The target is a Tox-REase-7 domain-containing protein from Skermanella stibiiresistens, or possibly one domain of it. Its binding site consists mostly of helices and neighbouring loops, and the binder is an antibody Fv.

Target: MTVSLNKRFGDAFEAAALSAIRSVVKKTRSYSHALRRITYPDARTDTFLAEVKSGAEVTLTPQIAAQLSIAKEEGLLYYLVVNMQTQVAPEVLARISSHAPSGAEGVAKGMVVRFETSSGKFFRY

Starting binder: VH: EVQLVESGGGLIQPGGSLRLSCAASGLTVGNNLMSWVRQAPGKGLEWVSVIFYNGLTYYADSVKGRFTISRDNSKNTLYLQMNSLRAEDTAVYYCARGYLTLDSWGQGTLVTVSS VL: DIQMTQSPSSLSASVGDRVTITCQASQDIYLFLNWYQQKPGKAPKLLIYDADKLQTGVPSRFSGSGSGTDFTFTISSLQPEDIATYYCQQSLSANPTFGQGTRLEIK

In silico complex, binder last:
Amino acid sequence: MTVSLNKRFGDAFEAAALSAIRSVVKKTRSYSHALRRITYPDARTDTFLAEVKSGAEVTLTPQIAAQLSIAKEEGLLYYLVVNMQTQVAPEVLARISSHAPSGAEGVAKGMVVRFETSSGKFFRY
Amino acid sequence: EVQLVESGGGLIQPGGSLRLSCAASGLTVGNNLMSWVRQAPGKGLEWVSVIFYNGLTYYADSVKGRFTISRDNSKNTLYLQMNSLRAEDTAVYYCARGYLTLDSWGQGTLVTVSS
Amino acid sequence: DIQMTQSPSSLSASVGDRVTITCQASQDIYLFLNWYQQKPGKAPKLLIYDADKLQTGVPSRFSGSGSGTDFTFTISSLQPEDIATYYCQQSLSANPTFGQGTRLEIK
Repeated sequence: MTVSLNKRFGDAFEAAALSAIRSVVKKTRSYSHALRRITYPDARTDTFLAEVKSGAEVTLTPQIAAQLSIAKEEGLLYYLVVNMQTQVAPEVLARISSHAPSGAEGVAKGMVVRFETSSGKFFRY
Repeated sequence: EVQLVESGGGLIQPGGSLRLSCAASGLTVGNNLMSWVRQAPGKGLEWVSVIFYNGLTYYADSVKGRFTISRDNSKNTLYLQMNSLRAEDTAVYYCARGYLTLDSWGQGTLVTVSS
Repeated sequence: DIQMTQSPSSLSASVGDRVTITCQASQDIYLFLNWYQQKPGKAPKLLIYDADKLQTGVPSRFSGSGSGTDFTFTISSLQPEDIATYYCQQSLSANPTFGQGTRLEIK
């Protein structure tokens, strides 16, 4: 059963993201075959990977590249959760899409969202 | 079959402006990352700009502030507005689907910037 | 920016030969490397993406390998229609840079 993310914005998505972060398998060792690299996403379930970043900028680090590769290899959704001020580099944004993939390769299907701690609300990036 | 057809190139003096168009068929411009890439005569390839599905745009440093990428989804057409043109902007300009991987290309339109 | 250096700058080979072109990145780009073919007077065409994945419709005589900083492009049996300039391009960073190109001619 896929955890329902049909409420991707608002309460249902927030609950699913918090549940995934606080699940019994929160920082699961994960391996990217394409990059030959181990990474520990902040949350992993049968249907998605999630990474929470609150710094000033998110760039394509080996950790994020490996997580994106794993999501693609295993058919998982990828969620990147950032704060209201975080800037996400275009090379990361280009690898996450809520649309059906087209072109030479599929990118990781998923979403980049902002989390506002003062309201507890998520917003599209 | 994807087809991308550029137009709007020509001869222009330094400091002038041109607007390039790229008419697309076989893909929906608004559902794809779309780029402009250029090639100076006898030289290699240089990525210029990209527009994302959500409307975000990014530019190579060499054109930032002078060039503007845009699109009209109702006409399925990508544009490049080029202002303050310089001699080093002389190139064949290609429209392409993608950004980090460019998997469909038009045949290009020549822009010559010369006094 | 990530610099991409191809070797050789040009080469001549006979039909049926195995042709090898190399590409070196100025930093680790993992598998994020594409190869393009540009025939004289034509637009570039994507042949290989992510180092070793063959684009749909591209003949199987074309292949790629490598990871990290060193990458190889191979034509297993050169055909007359393979006269072109070949470009590598890194797809890791926000400015996707290209190698300087390798011009391939038939003897």

All structures and outcomes here are computed predictions, with no experiment behind them. Numbering is sequential along each chain rather than following an antibody scheme. Each trial is compared with the working design, meaning the best one so far.

Trial 1 changes heavy-chain Y to P at position 53 and light-chain F to W at position 32. The tyrosine rests against target S97 and H99, the phenylalanine against target A65 and R95. The pair is predicted to be an improvement, and both edits carry forward. The proline meets target P101, while the tryptophan keeps the same partners, perhaps covering them more fully. Elsewhere, light-chain D50 gains a salt bridge to target K72 and light-chain Y30 leaves target P62. Neither edit can take the credit alone.

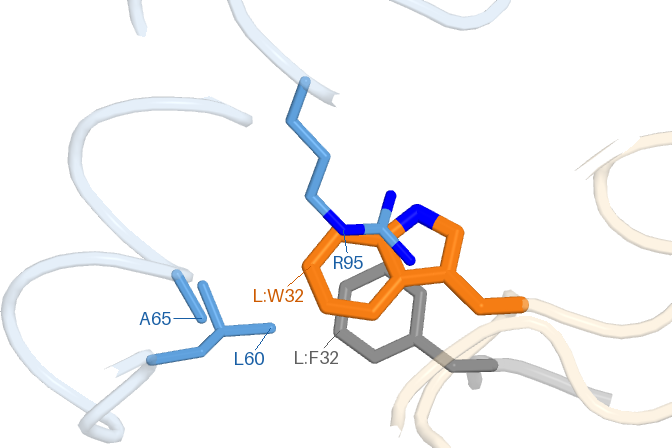
Light-chain F to W at position 32 beside target L60, A65 and R95, with the old side chain gray, the new one orange and target residues blue. These views use one predicted model apiece and draw its polar contacts as dashes; the text goes by what most predictions agree on, which may be fewer bonds.

Trial 2 changes heavy-chain T to S at position 101, a CDR-H3 residue with no lasting target contact. This variant is expected to keep about the same affinity, so the working design stands. Serine makes no lasting contact either, which probably explains why the missing methyl matters little.

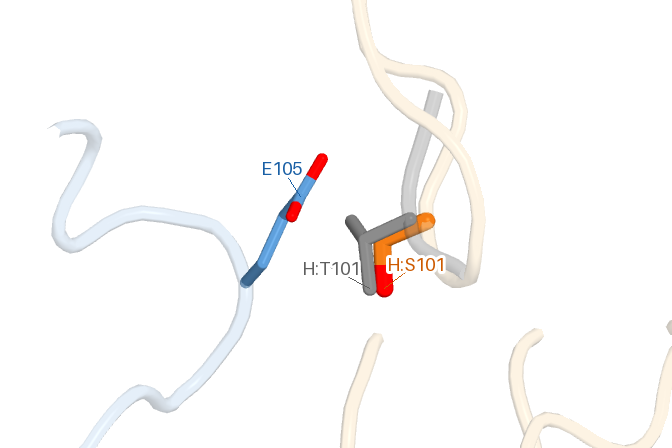
Heavy-chain T to S at position 101, with target E105.

Trial 3 changes heavy-chain Y to R at position 58 and light-chain Y to Q at position 30. These tyrosines lie against target P90 and L35, respectively. Predicted binding is diminished, and the edits are dropped. Arginine still reaches P90, but glutamine only grazes L35 and A65. The pose shifts, separating heavy-chain P53 from target P101 and light-chain W32 from target A65. Flexible polar side chains may suit these nonpolar spots poorly.

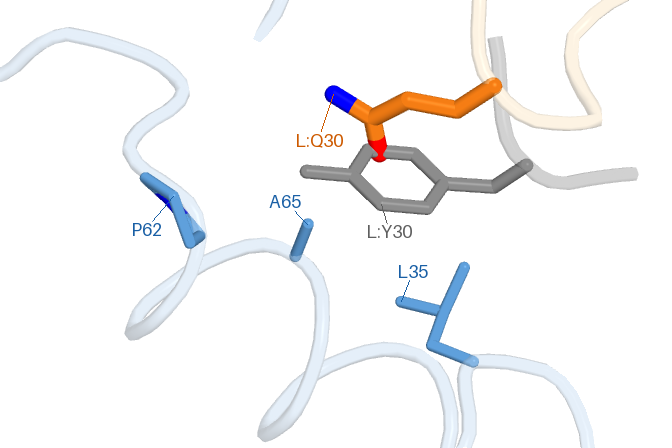
Light-chain Y to Q at position 30, with target L35, P62 and A65.

Trial 4 changes light-chain L to I at position 31, which touches target A34 from CDR-L1. For this edit, modelled binding improves, and it joins the working design. Isoleucine keeps the A34 contact, and neighbouring light-chain W32 now reaches target L35. Branching closer to the backbone may help the loop settle against this hydrophobic patch.

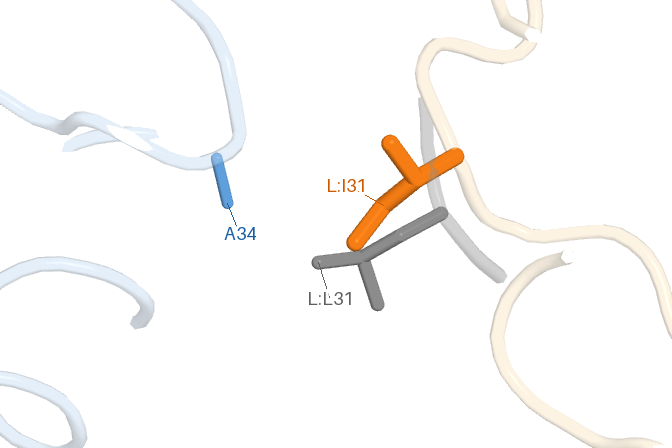
Light-chain L to I at position 31, with target A34.

Trial 5 changes heavy-chain N to K at position 54 and light-chain Y to H at position 49. The asparagine brushes target H99 and Y125, and the framework tyrosine leans on target E105. The binder is predicted to be about as able to bind as before, and neither edit is kept. Lysine hydrogen-bonds to the backbone of target S98, and histidine adds a hydrogen bond to E105. Such bonds may only repay the cost of displacing water.

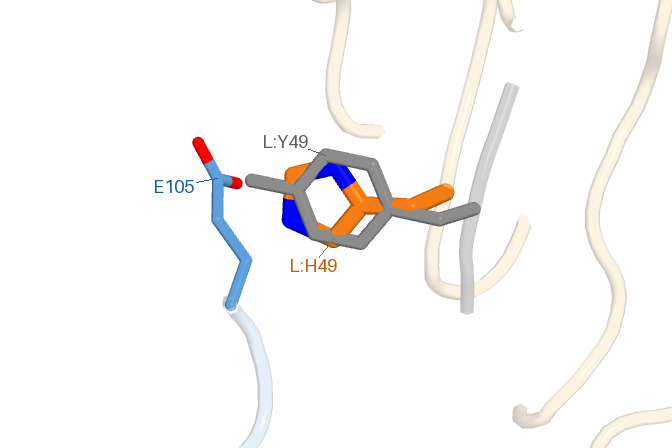
Light-chain Y to H at position 49, with target E105.

Trial 6 changes heavy-chain L to N at position 100 and light-chain Y to L at position 30. The old leucine sits on target E91 and A94, the tyrosine on target L35 and P62. The prediction is a setback, so both edits are discarded. Asparagine merely skims the helix, and the new leucine retains only L35. Light-chain W32 loses target L35 and A65, although light-chain D28 gains a salt bridge to target R37. Lost nonpolar packing in CDR-H3 is a plausible cause, but it is not isolated.

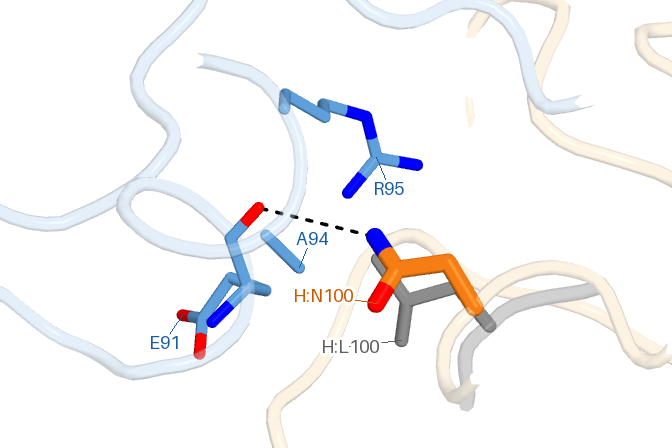
Heavy-chain L to N at position 100, with target E91, A94 and R95.

Trial 7 makes two heavy-chain edits, L to I at position 33 and L to M at position 100. The first leucine contacts target A94 and A100, the second target E91 and A94. This variant loses predicted affinity and is set aside. Isoleucine keeps both partners, whereas methionine keeps only E91. That suggests shape matters at position 100 as well as hydrophobicity, though the other edit could contribute.

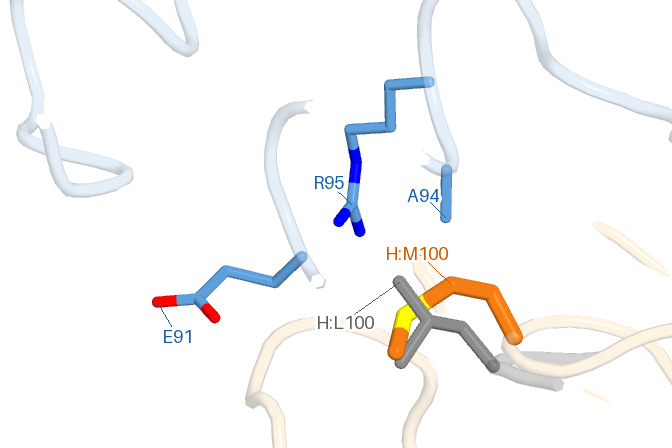
Heavy-chain L to M at position 100, with target E91, A94 and R95.

Trial 8 changes heavy-chain F to I at position 52 and heavy-chain L to N at position 100. The phenylalanine spans target P90, L93 and A94, and the leucine covers target E91 and A94. Computed binding is greatly diminished, and the working design stays. No reliable pose emerges, so there are no new contacts to interpret. Altering two supports on one helix may be more than the interface tolerates.

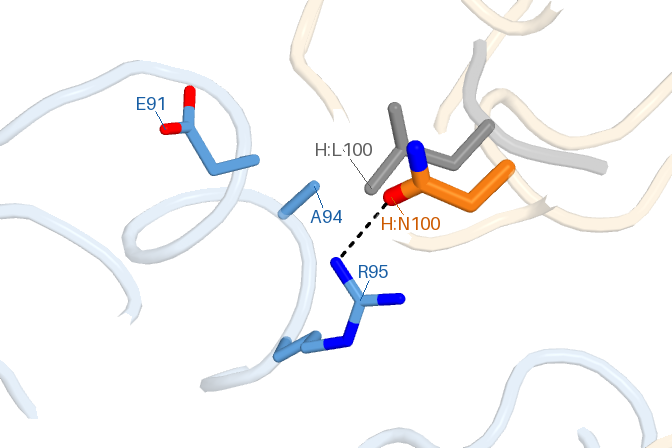
Heavy-chain L to N at position 100, with target E91, A94 and R95.

Trial 9 makes two light-chain edits, Y to L at position 30 and L to Y at position 92. The original residues meet target L35 and P62, and target L60, respectively. With this pair, modelled binding roughly holds, and nothing is adopted. The new tyrosine stays on L60 and hydrogen-bonds to its backbone, but position 30 loses P62 and light-chain W32 loses L35, which light-chain I31 picks up. The gains and losses may cancel.

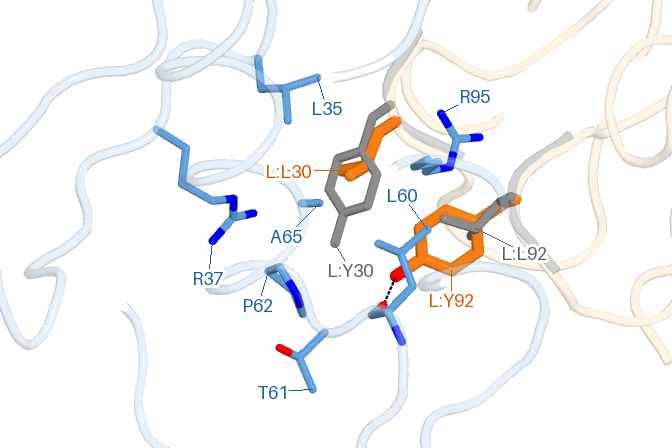
Light-chain L to Y at position 92 and Y to L at position 30, with target residues including L35, L60 and P62.

Trial 10 changes heavy-chain Y to K at position 58 and light-chain Q to N at position 55. The tyrosine covers target P90, while the glutamine scarcely reaches target E105. The edits are expected to leave the binder less able to bind, and they are dropped. The contacts persist and so do not explain the result, though a flat ring may fit proline better than lysine does.

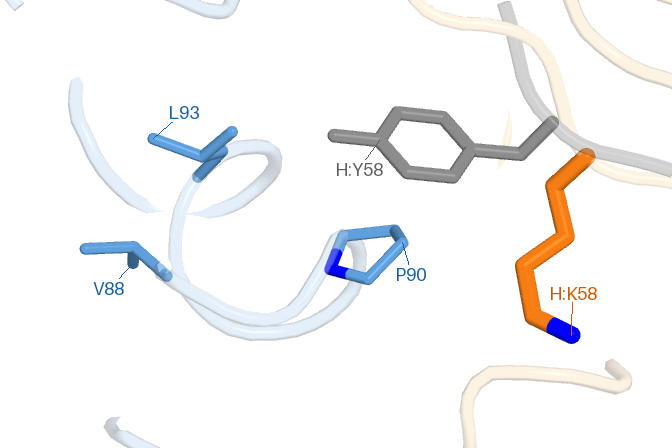
Heavy-chain Y to K at position 58, with target V88, P90 and L93.

Trial 11 changes heavy-chain Y to A at position 58 and light-chain Y to R at position 49. These rings rest on target P90 and E105, respectively. The pair is predicted to be a large setback and is rejected. Alanine still touches P90 but offers much less surface. Arginine forms a salt bridge with E105, yet also sits near the positive target K72. Reduced packing, charge repulsion or both could be responsible.

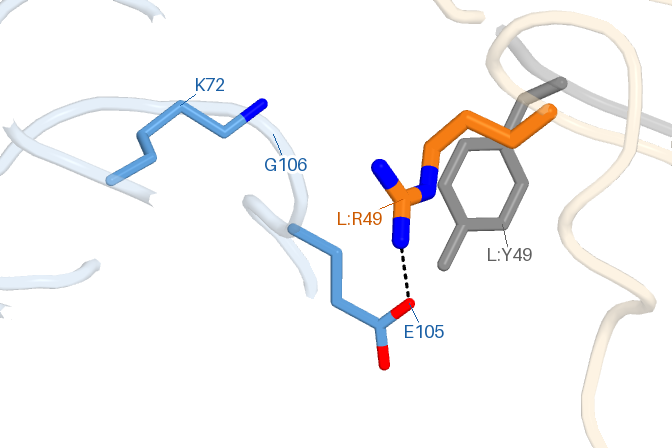
Light-chain Y to R at position 49, with target K72, E105 and G106.

Trial 12 changes heavy-chain L to M at position 100 and light-chain S to N at position 93. The leucine lies on target E91 and A94, and the serine just grazes E91. The variant loses affinity in the model and is not kept. Asparagine remains peripheral, and methionine again gives up A94. That repeated loss points toward the methionine, despite a new backbone hydrogen bond from light-chain L92 to target R95.

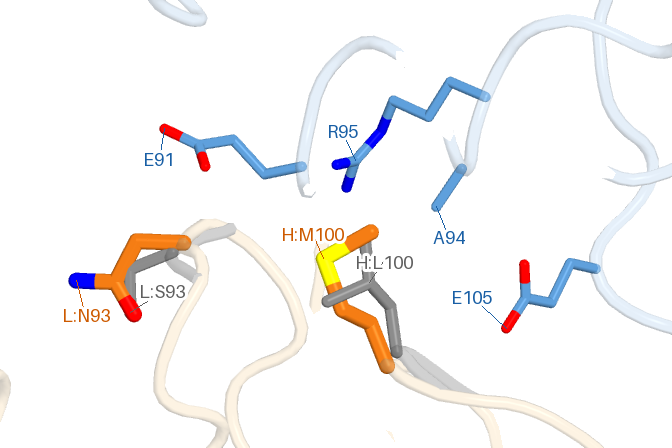
Heavy-chain L to M at position 100 and light-chain S to N at position 93, with target E91, A94, R95 and E105.

Trial 13 changes heavy-chain F to T at position 52 and light-chain I to L at position 31. The ring covers target P90, L93 and A94, and the isoleucine touches target A34. Predicted binding is sharply diminished, so neither edit stays. Threonine has no stable target contact. Leucine keeps A34, but light-chain W32 loses target L35. Undoing trial 4 probably costs something, and removing the ring from the helix likely adds to it.

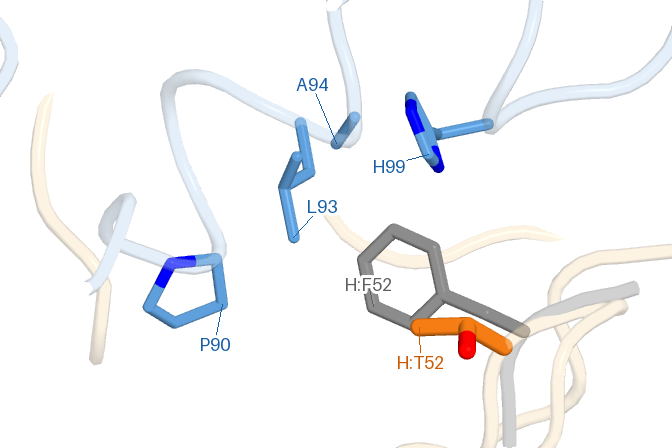
Heavy-chain F to T at position 52, with target P90, L93, A94 and H99.

Trial 14 makes two light-chain edits, Y to L at position 30 and W to Y at position 32. The old tyrosine contacts target L35 and P62, the tryptophan target L35, A65 and R95. Together they improve modelled binding, and both carry forward. Leucine sits on P62, and the new tyrosine trades L35 for target L60 while keeping A65 and R95. Light-chain I31 takes over L35, and light-chain A94 meets target P90. Since the leucine brings no net gain in its other pairings, the smaller ring or the combination may be what improves the fit.

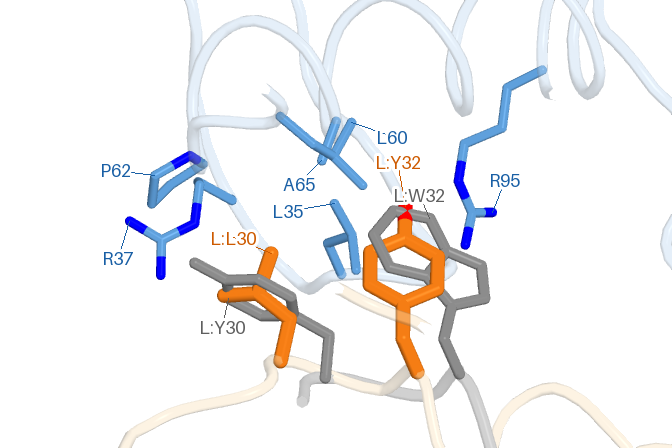
Light-chain W to Y at position 32 and Y to L at position 30, with target residues including L35, L60, P62, A65 and R95.

The design from trial 14 is the best overall and is predicted to bind far better than the start. It carries heavy-chain P53 and light-chain L30, I31 and Y32.

Final binder: VH: EVQLVESGGGLIQPGGSLRLSCAASGLTVGNNLMSWVRQAPGKGLEWVSVIFPNGLTYYADSVKGRFTISRDNSKNTLYLQMNSLRAEDTAVYYCARGYLTLDSWGQGTLVTVSS VL: DIQMTQSPSSLSASVGDRVTITCQASQDILIYLNWYQQKPGKAPKLLIYDADKLQTGVPSRFSGSGSGTDFTFTISSLQPEDIATYYCQQSLSANPTFGQGTRLEIK

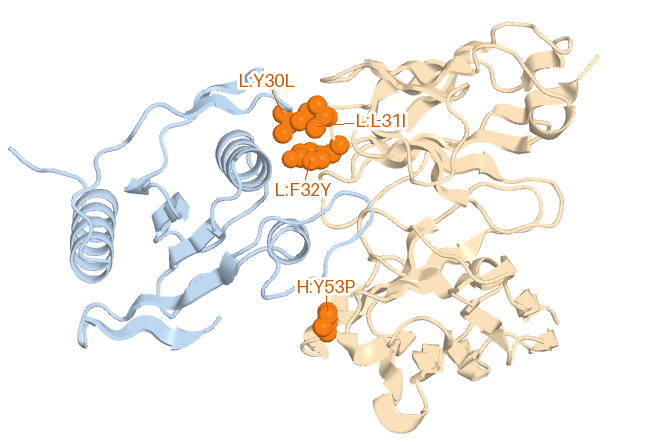
The whole final complex, with the target pale blue, the binder pale orange and side chains that differ from the start as orange spheres.

The predictions favor well-fitted nonpolar packing on the target helix from P90 to A94. In the heavy chain, that means aromatic rings at 52 and 58 and leucine at 100, supported by L33 and Y99, with proline at 53 against target P101. In the light chain, they favor leucine at 30, isoleucine at 31 and tyrosine at 32, covering target L35, L60, P62, A65 and R95. Of these preferences, only the isoleucine is isolated by a single edit.

They disfavor variants that remove those heavy-chain rings, put asparagine or methionine at heavy-chain 100, or place glutamine at light-chain 30 or arginine at light-chain 49. Added hydrogen bonds and salt bridges are not predicted to make up for lost packing.